Side-chain swaps in a nanobody against a Streptomyces pentapeptide repeat protein

Our target is a pentapeptide repeat-containing protein from Streptomyces: MTDRYVEAIKLLASDRTVERLGGIYALERIMRDSPKDHLTVVEVLASFIREHTLVATDEEEPLQSDHHPTEPVQAALTVLGRRPIAHEPFRIDLRGTDLRGADLKQARLDRVRLGSARLDGSDLTEARLEDAWLQETRLEGVWLDRAYLSAANLRAANLRGASLVDANLAQAKLIGTDLSTAHGCTTEQIQAAAVLDESTKLPAVE

Our starting binder is a nanobody, numbered sequentially along its chain: QVQLQESGGGLVQAGGSLRLSCAASGNPSSLYLMGWYRQAPGKEREFVAAIFRDGDAYYADSVKGRFTISRDNAKNTVYLQMNSLKPEDTAVYYCASLLSGYWGQGTQVTVSS

Folding the sequences together gives this model.
Amino acid sequence: MTDRYVEAIKLLASDRTVERLGGIYALERIMRDSPKDHLTVVEVLASFIREHTLVATDEEEPLQSDHHPTEPVQAALTVLGRRPIAHEPFRIDLRGTDLRGADLKQARLDRVRLGSARLDGSDLTEARLEDAWLQETRLEGVWLDRAYLSAANLRAANLRGASLVDANLAQAKLIGTDLSTAHGCTTEQIQAAAVLDESTKLPAVE
Amino acid sequence: QVQLQESGGGLVQAGGSLRLSCAASGNPSSLYLMGWYRQAPGKEREFVAAIFRDGDAYYADSVKGRFTISRDNAKNTVYLQMNSLKPEDTAVYYCASLLSGYWGQGTQVTVSS
């Protein structure tokens, strides 16, 4: 642990947006320069995201689709999504977070826990979500073009209006999943690739 | 939300010791990174110490070797042991949940010369 940690912690704890951004990027530098600090930095960033994406369950549901994360939250998501490859003996925990409108293009989110999170309108184009846990996740209108969803658990997820052009759904678990207005994939493609049952709502287009 | 309540402040002579406590309540994930800040009259609030849930601790240079931060996760309580106190340590000491931005009301520490 170094004085860089003390400076990053001080910046991240600031009330000022520019300082929080500096703290997040300082943590990214520490993670890249010091593999032994990888797990701690990942947990700090995940905790920061959780603390700043309070889910106002009943009260905030009607808000319009121009929602997006604050700049520090988006920066933390970006840094997590591009983190170095390293051994992670846990799943990054983002359950129940409000991530509507997030920019997660090409993010490395394999094995992430996103159960019950809100990702409506977010951009997950080319994101890696292999083996991710997305049970009951809200994904209305999400961009998942060319995303890697193999073996992802999407049980009871809401994918209404999602774009799935060239998405990889091999062995994805779609039991109870609502794909009824999703586009960019056919019922045949979904049935051939994924695990589903009679509760799965498939696109109406054949 | 997080609620934080400090205790243990008071008046002490230079060279003396005090132990501050911070009782925390709220979502356990909000308590991952806890810390202490202080604000002397006429000065900006400054970082004192921080501690992760696993016990890793970090200190401002001005207090290294004299102050020790610790925590009891079962009681959701954070402590600041302050030794070799100097008059310049006089301040209101605030407990904080650093990632969530919540603060306690503060406890006064006064070090007489």
């Amino acid at each position: 642990m170094t004085d860089r940690y003390v400076e990053a912690i001080k910046l991240l704890a600031s009330d000022r947006t520019v300082e929080r951004l500096g703290g997040i990027y300082a943590l990214e530098r520490i993670m890249r320069d010091s593999p032994k600090d990888h797990l701690t930095v990942v947990e700090v960033l995940a905790s920061f995201i959780r603390e700043h994406t309070l889910v106002a369950t009943d009260e905030e549901e009607p808000l319009q689709s121009d929602h997006h994360p604050t700049e520090p939250v988006q920066a933390a998501l970006t840094v997590l999504g591009r983190r170095p490859i390293a051994h992670e003996p846990f799943r990054i925990d983002l359950r129940g977070t409000d991530l509507r409108g997030a920019d997660l293009k090409q993010a490395r989110l394999d094995r992430v826990r996103l159960g019950s999170a809100r990702l409506d309108g977010s951009d997950l184009t080319e994101a890696r979500l292999e083996d991710a846990w997305l049970q009951e996740t809200r994904l209305e209108g999400v961009w998942l073009d060319r995303a890697y969803l193999s073996a992802a658990n999407l049980r009871a997820a809401n994918l209404r209006g999602a774009s799935l052009v060239d998405a990889n759904l091999a062995q994805a678990k779609l039991i109870g999943t609502d794909l009824s207005t999703a586009h960019g994939c056919t019922t045949e493609q979904i049935q051939a690739a994924a695990v589903l049952d009679e509760s799965t709502k498939l696109p109406a287009v054949e | 939300q997080v609620q934080l309540q400090e205790s243990g402040g008071g008046l002490v002579q230079a060279g003396g010791s005090l132990r501050l406590s911070c009782a925390a309540s709220g979502n356990p994930s909000s308590l991952y990174l806890m810390g202490w800040y202080r604000q002397a009259p006429g000065k900006e609030r400054e970082f004192v110490a921080a501690i992760f849930r696993d016990g890793d601790a970090y200190y401002a240079d001005s207090v290294k070797g004299r102050f020790t931060i610790s925590r009891d996760n079962a009681k959701n309580t954070v402590y600041l042991q302050m030794n070799s106190l100097k008059p310049e340590d006089t301040a209101v000491y605030y407990c904080a949940s650093l990632l969530s931005g919540y603060w306690g009301q503060g406890t006064q520490v006064t070090v007489s010369s």

Every structure and every change in binding here is predicted by computation, and none has been measured at the bench.

We begin with Asp56Trp, in the binder's CDR2, where the aspartate has no lasting contact with the target. Predicted affinity decreases, so the starting design remains the current lead. The variant cannot be placed on the target with confidence, which leaves us no contacts to explain the loss.

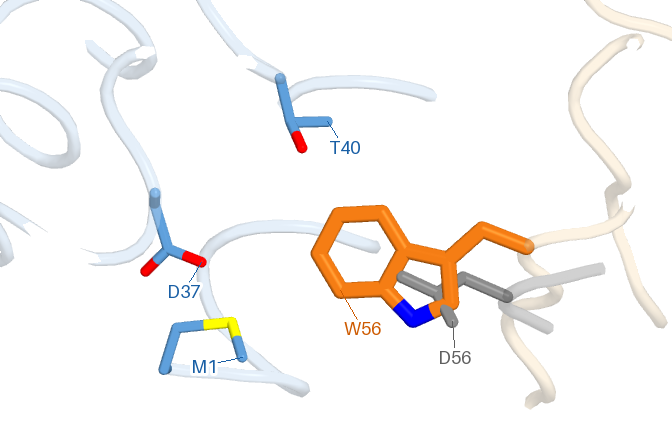
Asp56Trp, with the old side chain in gray, the new one in orange, and target residues Met1, Asp37 and Thr40 in blue. Each close-up shows one of several predicted models, with close polar atoms joined by dashes; the description keeps to bonds found in a majority of the models.

Next is Tyr59Ile, also in CDR2. This tyrosine only grazes the target's Val6. Computed binding goes down, and we keep the tyrosine. No reliable complex emerges with isoleucine. With so little direct contact to lose, the ring may matter more for supporting the nanobody itself.

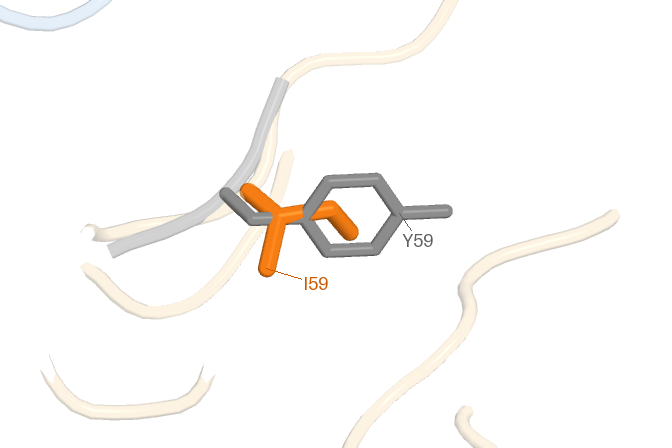
Tyr59Ile, with no target residue near enough to be drawn.

In CDR3, Leu98Tyr replaces a leucine that rests against the target's Ala13. Predicted binding is weaker, and the swap is dropped. The variant's position on the target is uncertain, but perhaps a long, rigid ring is hard to fit where leucine lies close to the helix.

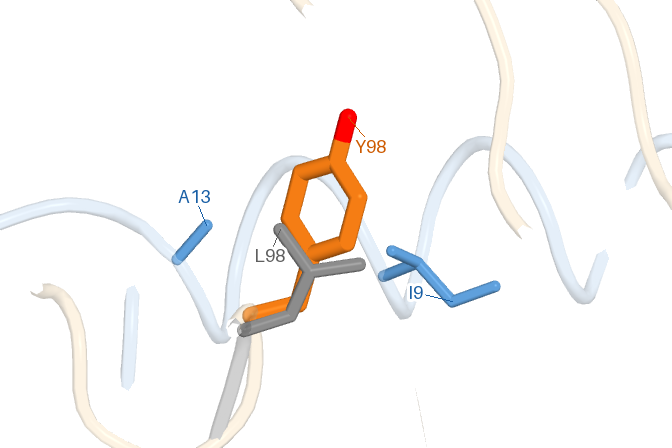
Leu98Tyr beside the target's Ile9 and Ala13.

Back in CDR2, consider Tyr58Ile. The tyrosine lies across Met1, Tyr5, Val6 and Ile9, at the start of the target chain. Predicted affinity increases, and this variant becomes the current lead.

Isoleucine keeps Met1, Val6 and Ile9 but lets go of Tyr5. Elsewhere, the binder's Tyr32 gains a hydrogen bond to the target's Glu43. The target's Glu51 gains a backbone hydrogen bond with the binder's Ser100 and loses a hydrogen bond with Ser30. The binder's Arg53 also comes near the target's similarly charged Arg50. A smaller aliphatic side chain may let the whole nanobody settle more favorably.

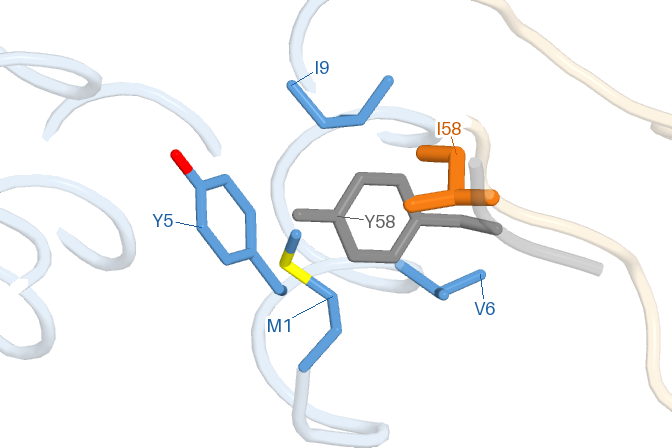
Tyr58Ile among target residues Met1, Tyr5, Val6 and Ile9.

At the same position, Ile58Lys exchanges the isoleucine touching the target's Met1, Val6 and Ile9 for a long, positively charged side chain. Computed binding goes up, and we carry lysine forward.

The lysine lies along Tyr5, Val6 and Ile9, giving up Met1, while the binder's Ala50 now reaches Ile9 too. Remember that most of a lysine side chain is hydrocarbon. That flexible stem probably follows the helix surface better than a ring or a branched chain does. No salt bridge appears in this model, so we cannot simply credit the charge.

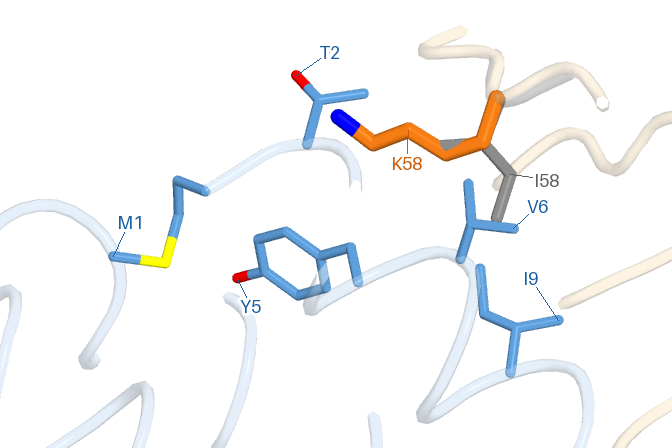
Ile58Lys with the target's Met1, Thr2, Tyr5, Val6 and Ile9.

Now to CDR1 and Leu31Ile, where the leucine just brushes the target's Glu51. Predicted affinity is essentially unchanged, so the current lead keeps leucine. Isoleucine makes the same glancing contact, and moving a branch point presumably matters little at the fringe of the interface.

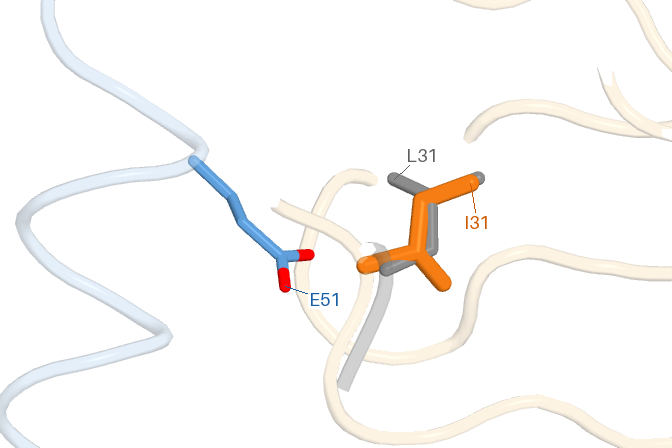
Leu31Ile near the target's Glu51.

One residue earlier comes Ser30Phe. In the current lead, this serine has no consistent partner on the target. Predicted binding is stronger, and Phe30 joins Lys58 in the current lead.

The ring sits against the target's Glu51, which also picks up a contact with the binder's Leu99 and regains its backbone hydrogen bond with Ser100. Farther away, the binder's Lys58 forms a salt bridge with the target's Asp3. Glutamate has nonpolar carbons beneath its charged tip, and covering them may help seat both ends of the interface.

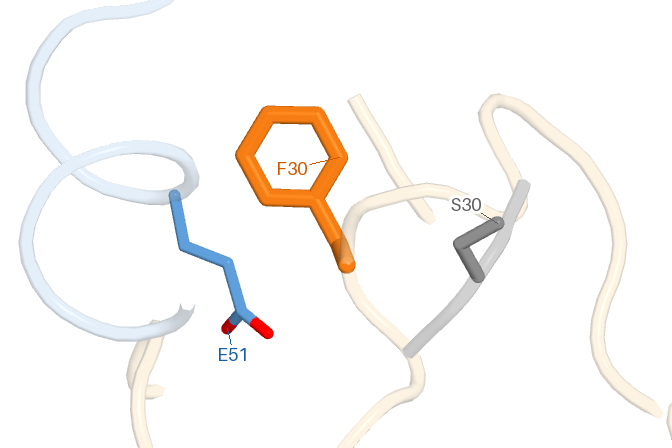
Ser30Phe and the target's Glu51, with the old binder laid onto the new pose.

Leu99Ile takes us to CDR3. This leucine nestles among the target's Leu12, Val44, Ser47, Phe48 and Glu51, and makes a backbone hydrogen bond to His52. Computed binding goes down sharply, and leucine stays.

Isoleucine holds on to Ser47, Phe48, Glu51 and the hydrogen bond, but loses Leu12 and Val44. The two side chains have the same atoms, yet isoleucine branches closer to the backbone. It seems to take leucine's forked tip to fill the far end of this hydrophobic pocket.

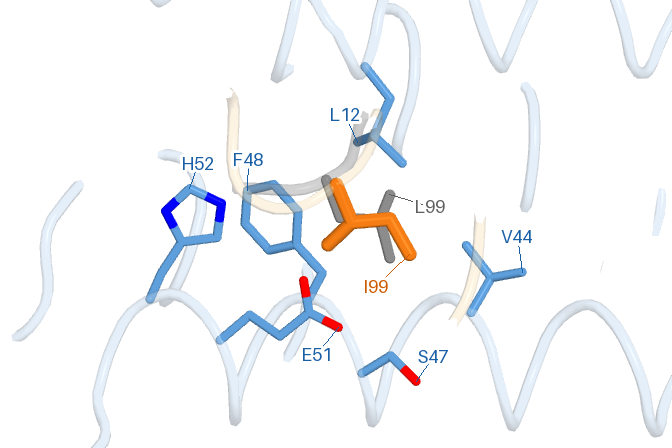
Leu99Ile among target residues Leu12, Val44, Ser47, Phe48, Glu51 and His52.

What about Leu99Ala, which trims the leucine touching the target's Leu12, Val44 and Phe48 to a methyl group? Predicted affinity decreases greatly, and the current lead stands. There is no trustworthy bound structure to inspect, but alanine would probably leave the pocket largely empty.

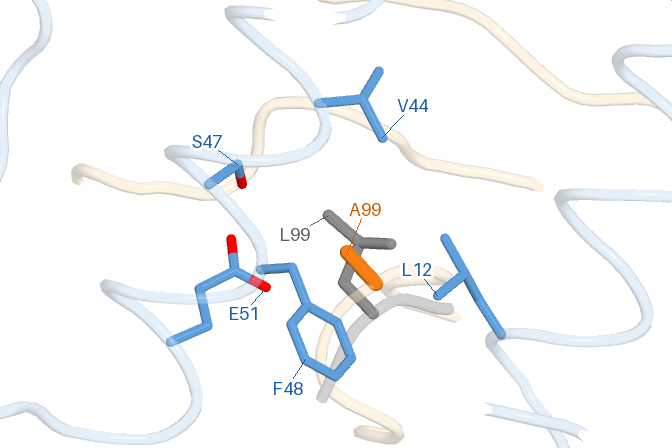
Leu99Ala with the target's Leu12, Val44, Ser47, Phe48 and Glu51.

Leu33Ala makes the same cut in CDR1, where the leucine leans on the target's Ile9. Predicted binding is much weaker, so we retain Leu33.

Alanine makes no stable contact, and its neighbors rearrange. The binder's Ala50 loses Ile9, its Phe52 trades the target's Thr40 for Tyr5, and its Leu31 replaces Phe30 against Glu51. Even a new salt bridge from the binder's Arg53 to the target's Glu43 does not compensate. Leu33 appears to hold together the hydrophobic cluster around Ile9.

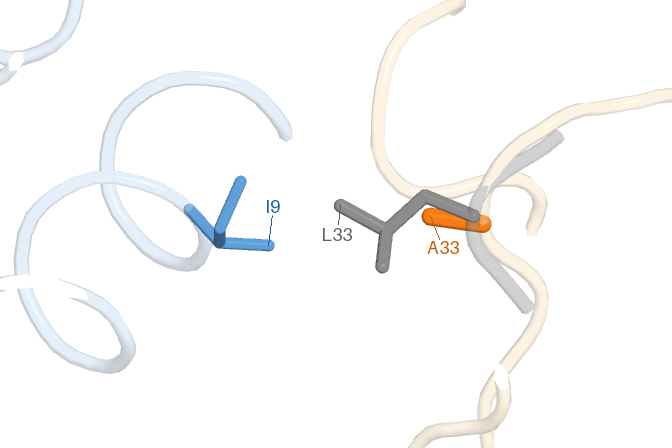
Leu33Ala facing the target's Ile9.

With Ser97Asp, we change a CDR3 serine that lightly touches the target's Glu51. The result is a large decrease in predicted affinity, and the swap is set aside.

Aspartate puts a negative charge beside that glutamate. The binder's Lys58 loses its salt bridge to the target's Asp3, which now has the binder's acidic Asp61 nearby, and Leu99 slips off the target's Val44. Repulsion at Glu51 probably disturbs the fit across the site.

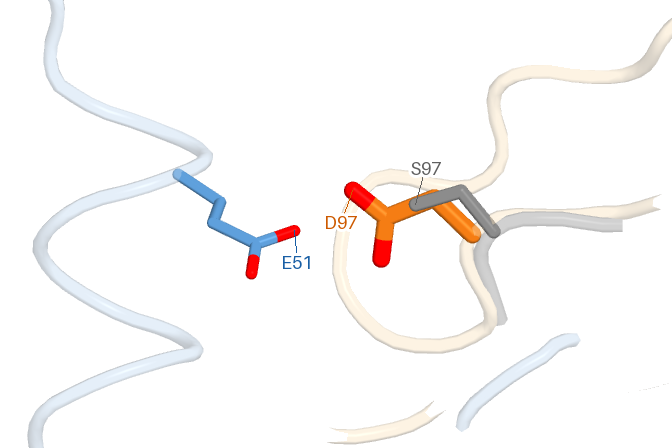
Ser97Asp next to the target's Glu51.

Tyr59Asn puts a small polar residue in place of the CDR2 tyrosine that skims the target's Val6. Computed binding goes down, leaving the current lead as it is. Asparagine skims Val6 too, so the contacts do not explain the difference. Since isoleucine also fares worse here, a structural role for the tyrosine is plausible.

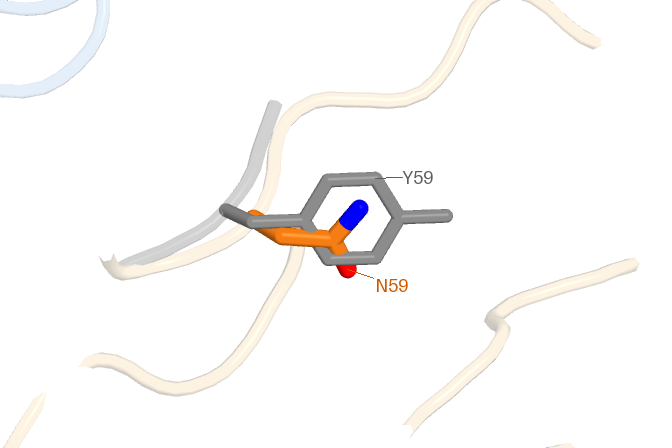
Tyr59Asn, with no target residue within drawing range.

Leu33Phe gives us an aromatic ring where the binder's leucine meets the target's Ile9. Predicted binding is far weaker, and we stay with leucine. The model finds no convincing placement for this variant. Taken with alanine, the result suggests a space of limited size, which a methyl group underfills and a ring crowds.

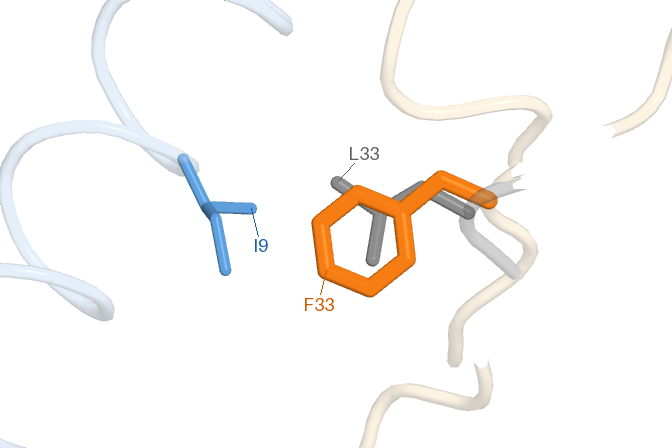
Leu33Phe beside the target's Ile9.

We turn to Leu99Phe, at the leucine surrounded by the target's Leu12, Val44, Ser47, Phe48 and Glu51. Predicted affinity decreases steeply, and the variant is discarded. Its bound arrangement is unresolved, but phenylalanine, although hydrophobic, is probably too broad and rigid for this pocket.

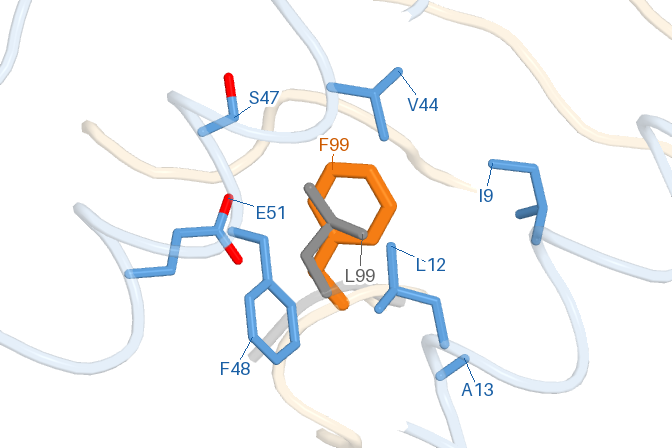
Leu99Phe with target residues including Leu12, Val44, Ser47, Phe48 and Glu51.

Leu99Tyr offers a ring with a hydroxyl in place of that leucine, with its pocket contacts and its backbone hydrogen bond to the target's His52. Computed binding goes down by a wide margin, so the current lead is unchanged.

The nanobody is now modelled in a different pose. Its Tyr99 hydrogen bonds to the target's Asp110 and lies against Asp110, Arg111 and Asp131. The likely reading is that the original pocket cannot take the ring, and that contacts elsewhere are a poor substitute.

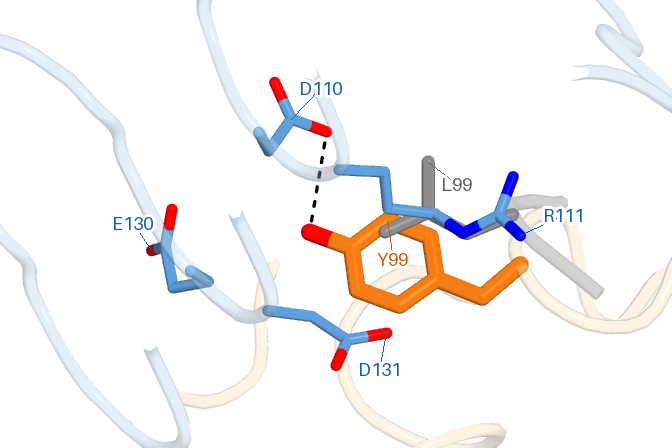
Leu99Tyr with the target's Asp110, Arg111, Glu130 and Asp131, the old binder laid onto the new pose.

The best design overall therefore carries Ser30Phe and Tyr58Lys, the latter reached by way of isoleucine. Its predicted binding is far stronger than that of the starting nanobody, and its interface is modelled with moderate confidence.

Here is its sequence: QVQLQESGGGLVQAGGSLRLSCAASGNPSFLYLMGWYRQAPGKEREFVAAIFRDGDAKYADSVKGRFTISRDNAKNTVYLQMNSLKPEDTAVYYCASLLSGYWGQGTQVTVSS

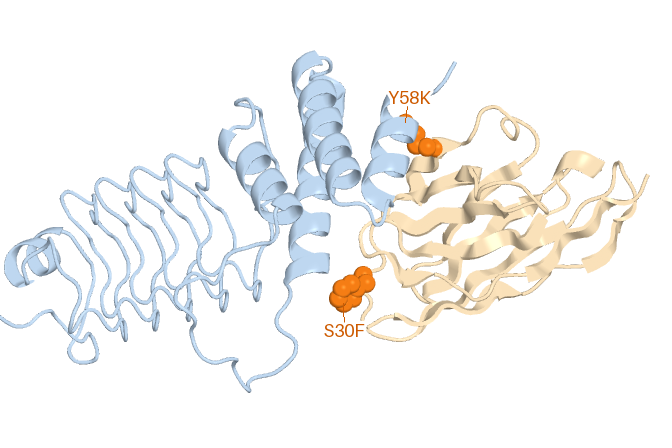
The whole final complex, with the target pale blue, the binder pale orange, and the changed side chains Phe30 and Lys58 as orange spheres.

So what does this target want from a binder? The predictions favor closely fitted hydrophobic side chains against its helices. Above all, they favor leucine at binder position 99, reaching the target's Leu12, Val44 and Phe48, and leucine at 33, against Ile9. They also prefer leucine to tyrosine at 98, beside the target's Ala13. The binder's Tyr32, Phe47, Ala50 and Phe52 extend this surface, though no swap tests them.

Around that core, the predictions favor lysine at binder position 58, whose stem covers the target's Tyr5, Val6 and Ile9 and whose tip can pair with Asp3. They favor phenylalanine at 30, against the target's Glu51, which the binder's Ser100 also holds through a backbone hydrogen bond.

To preserve predicted affinity, avoid shrinking Leu33 or Leu99, making either aromatic, or moving the branch at 99. Avoid a negative charge at 97, next to the target's Glu51, and tryptophan at 56. And keep Tyr59, which the predictions prefer even though it hardly meets the target.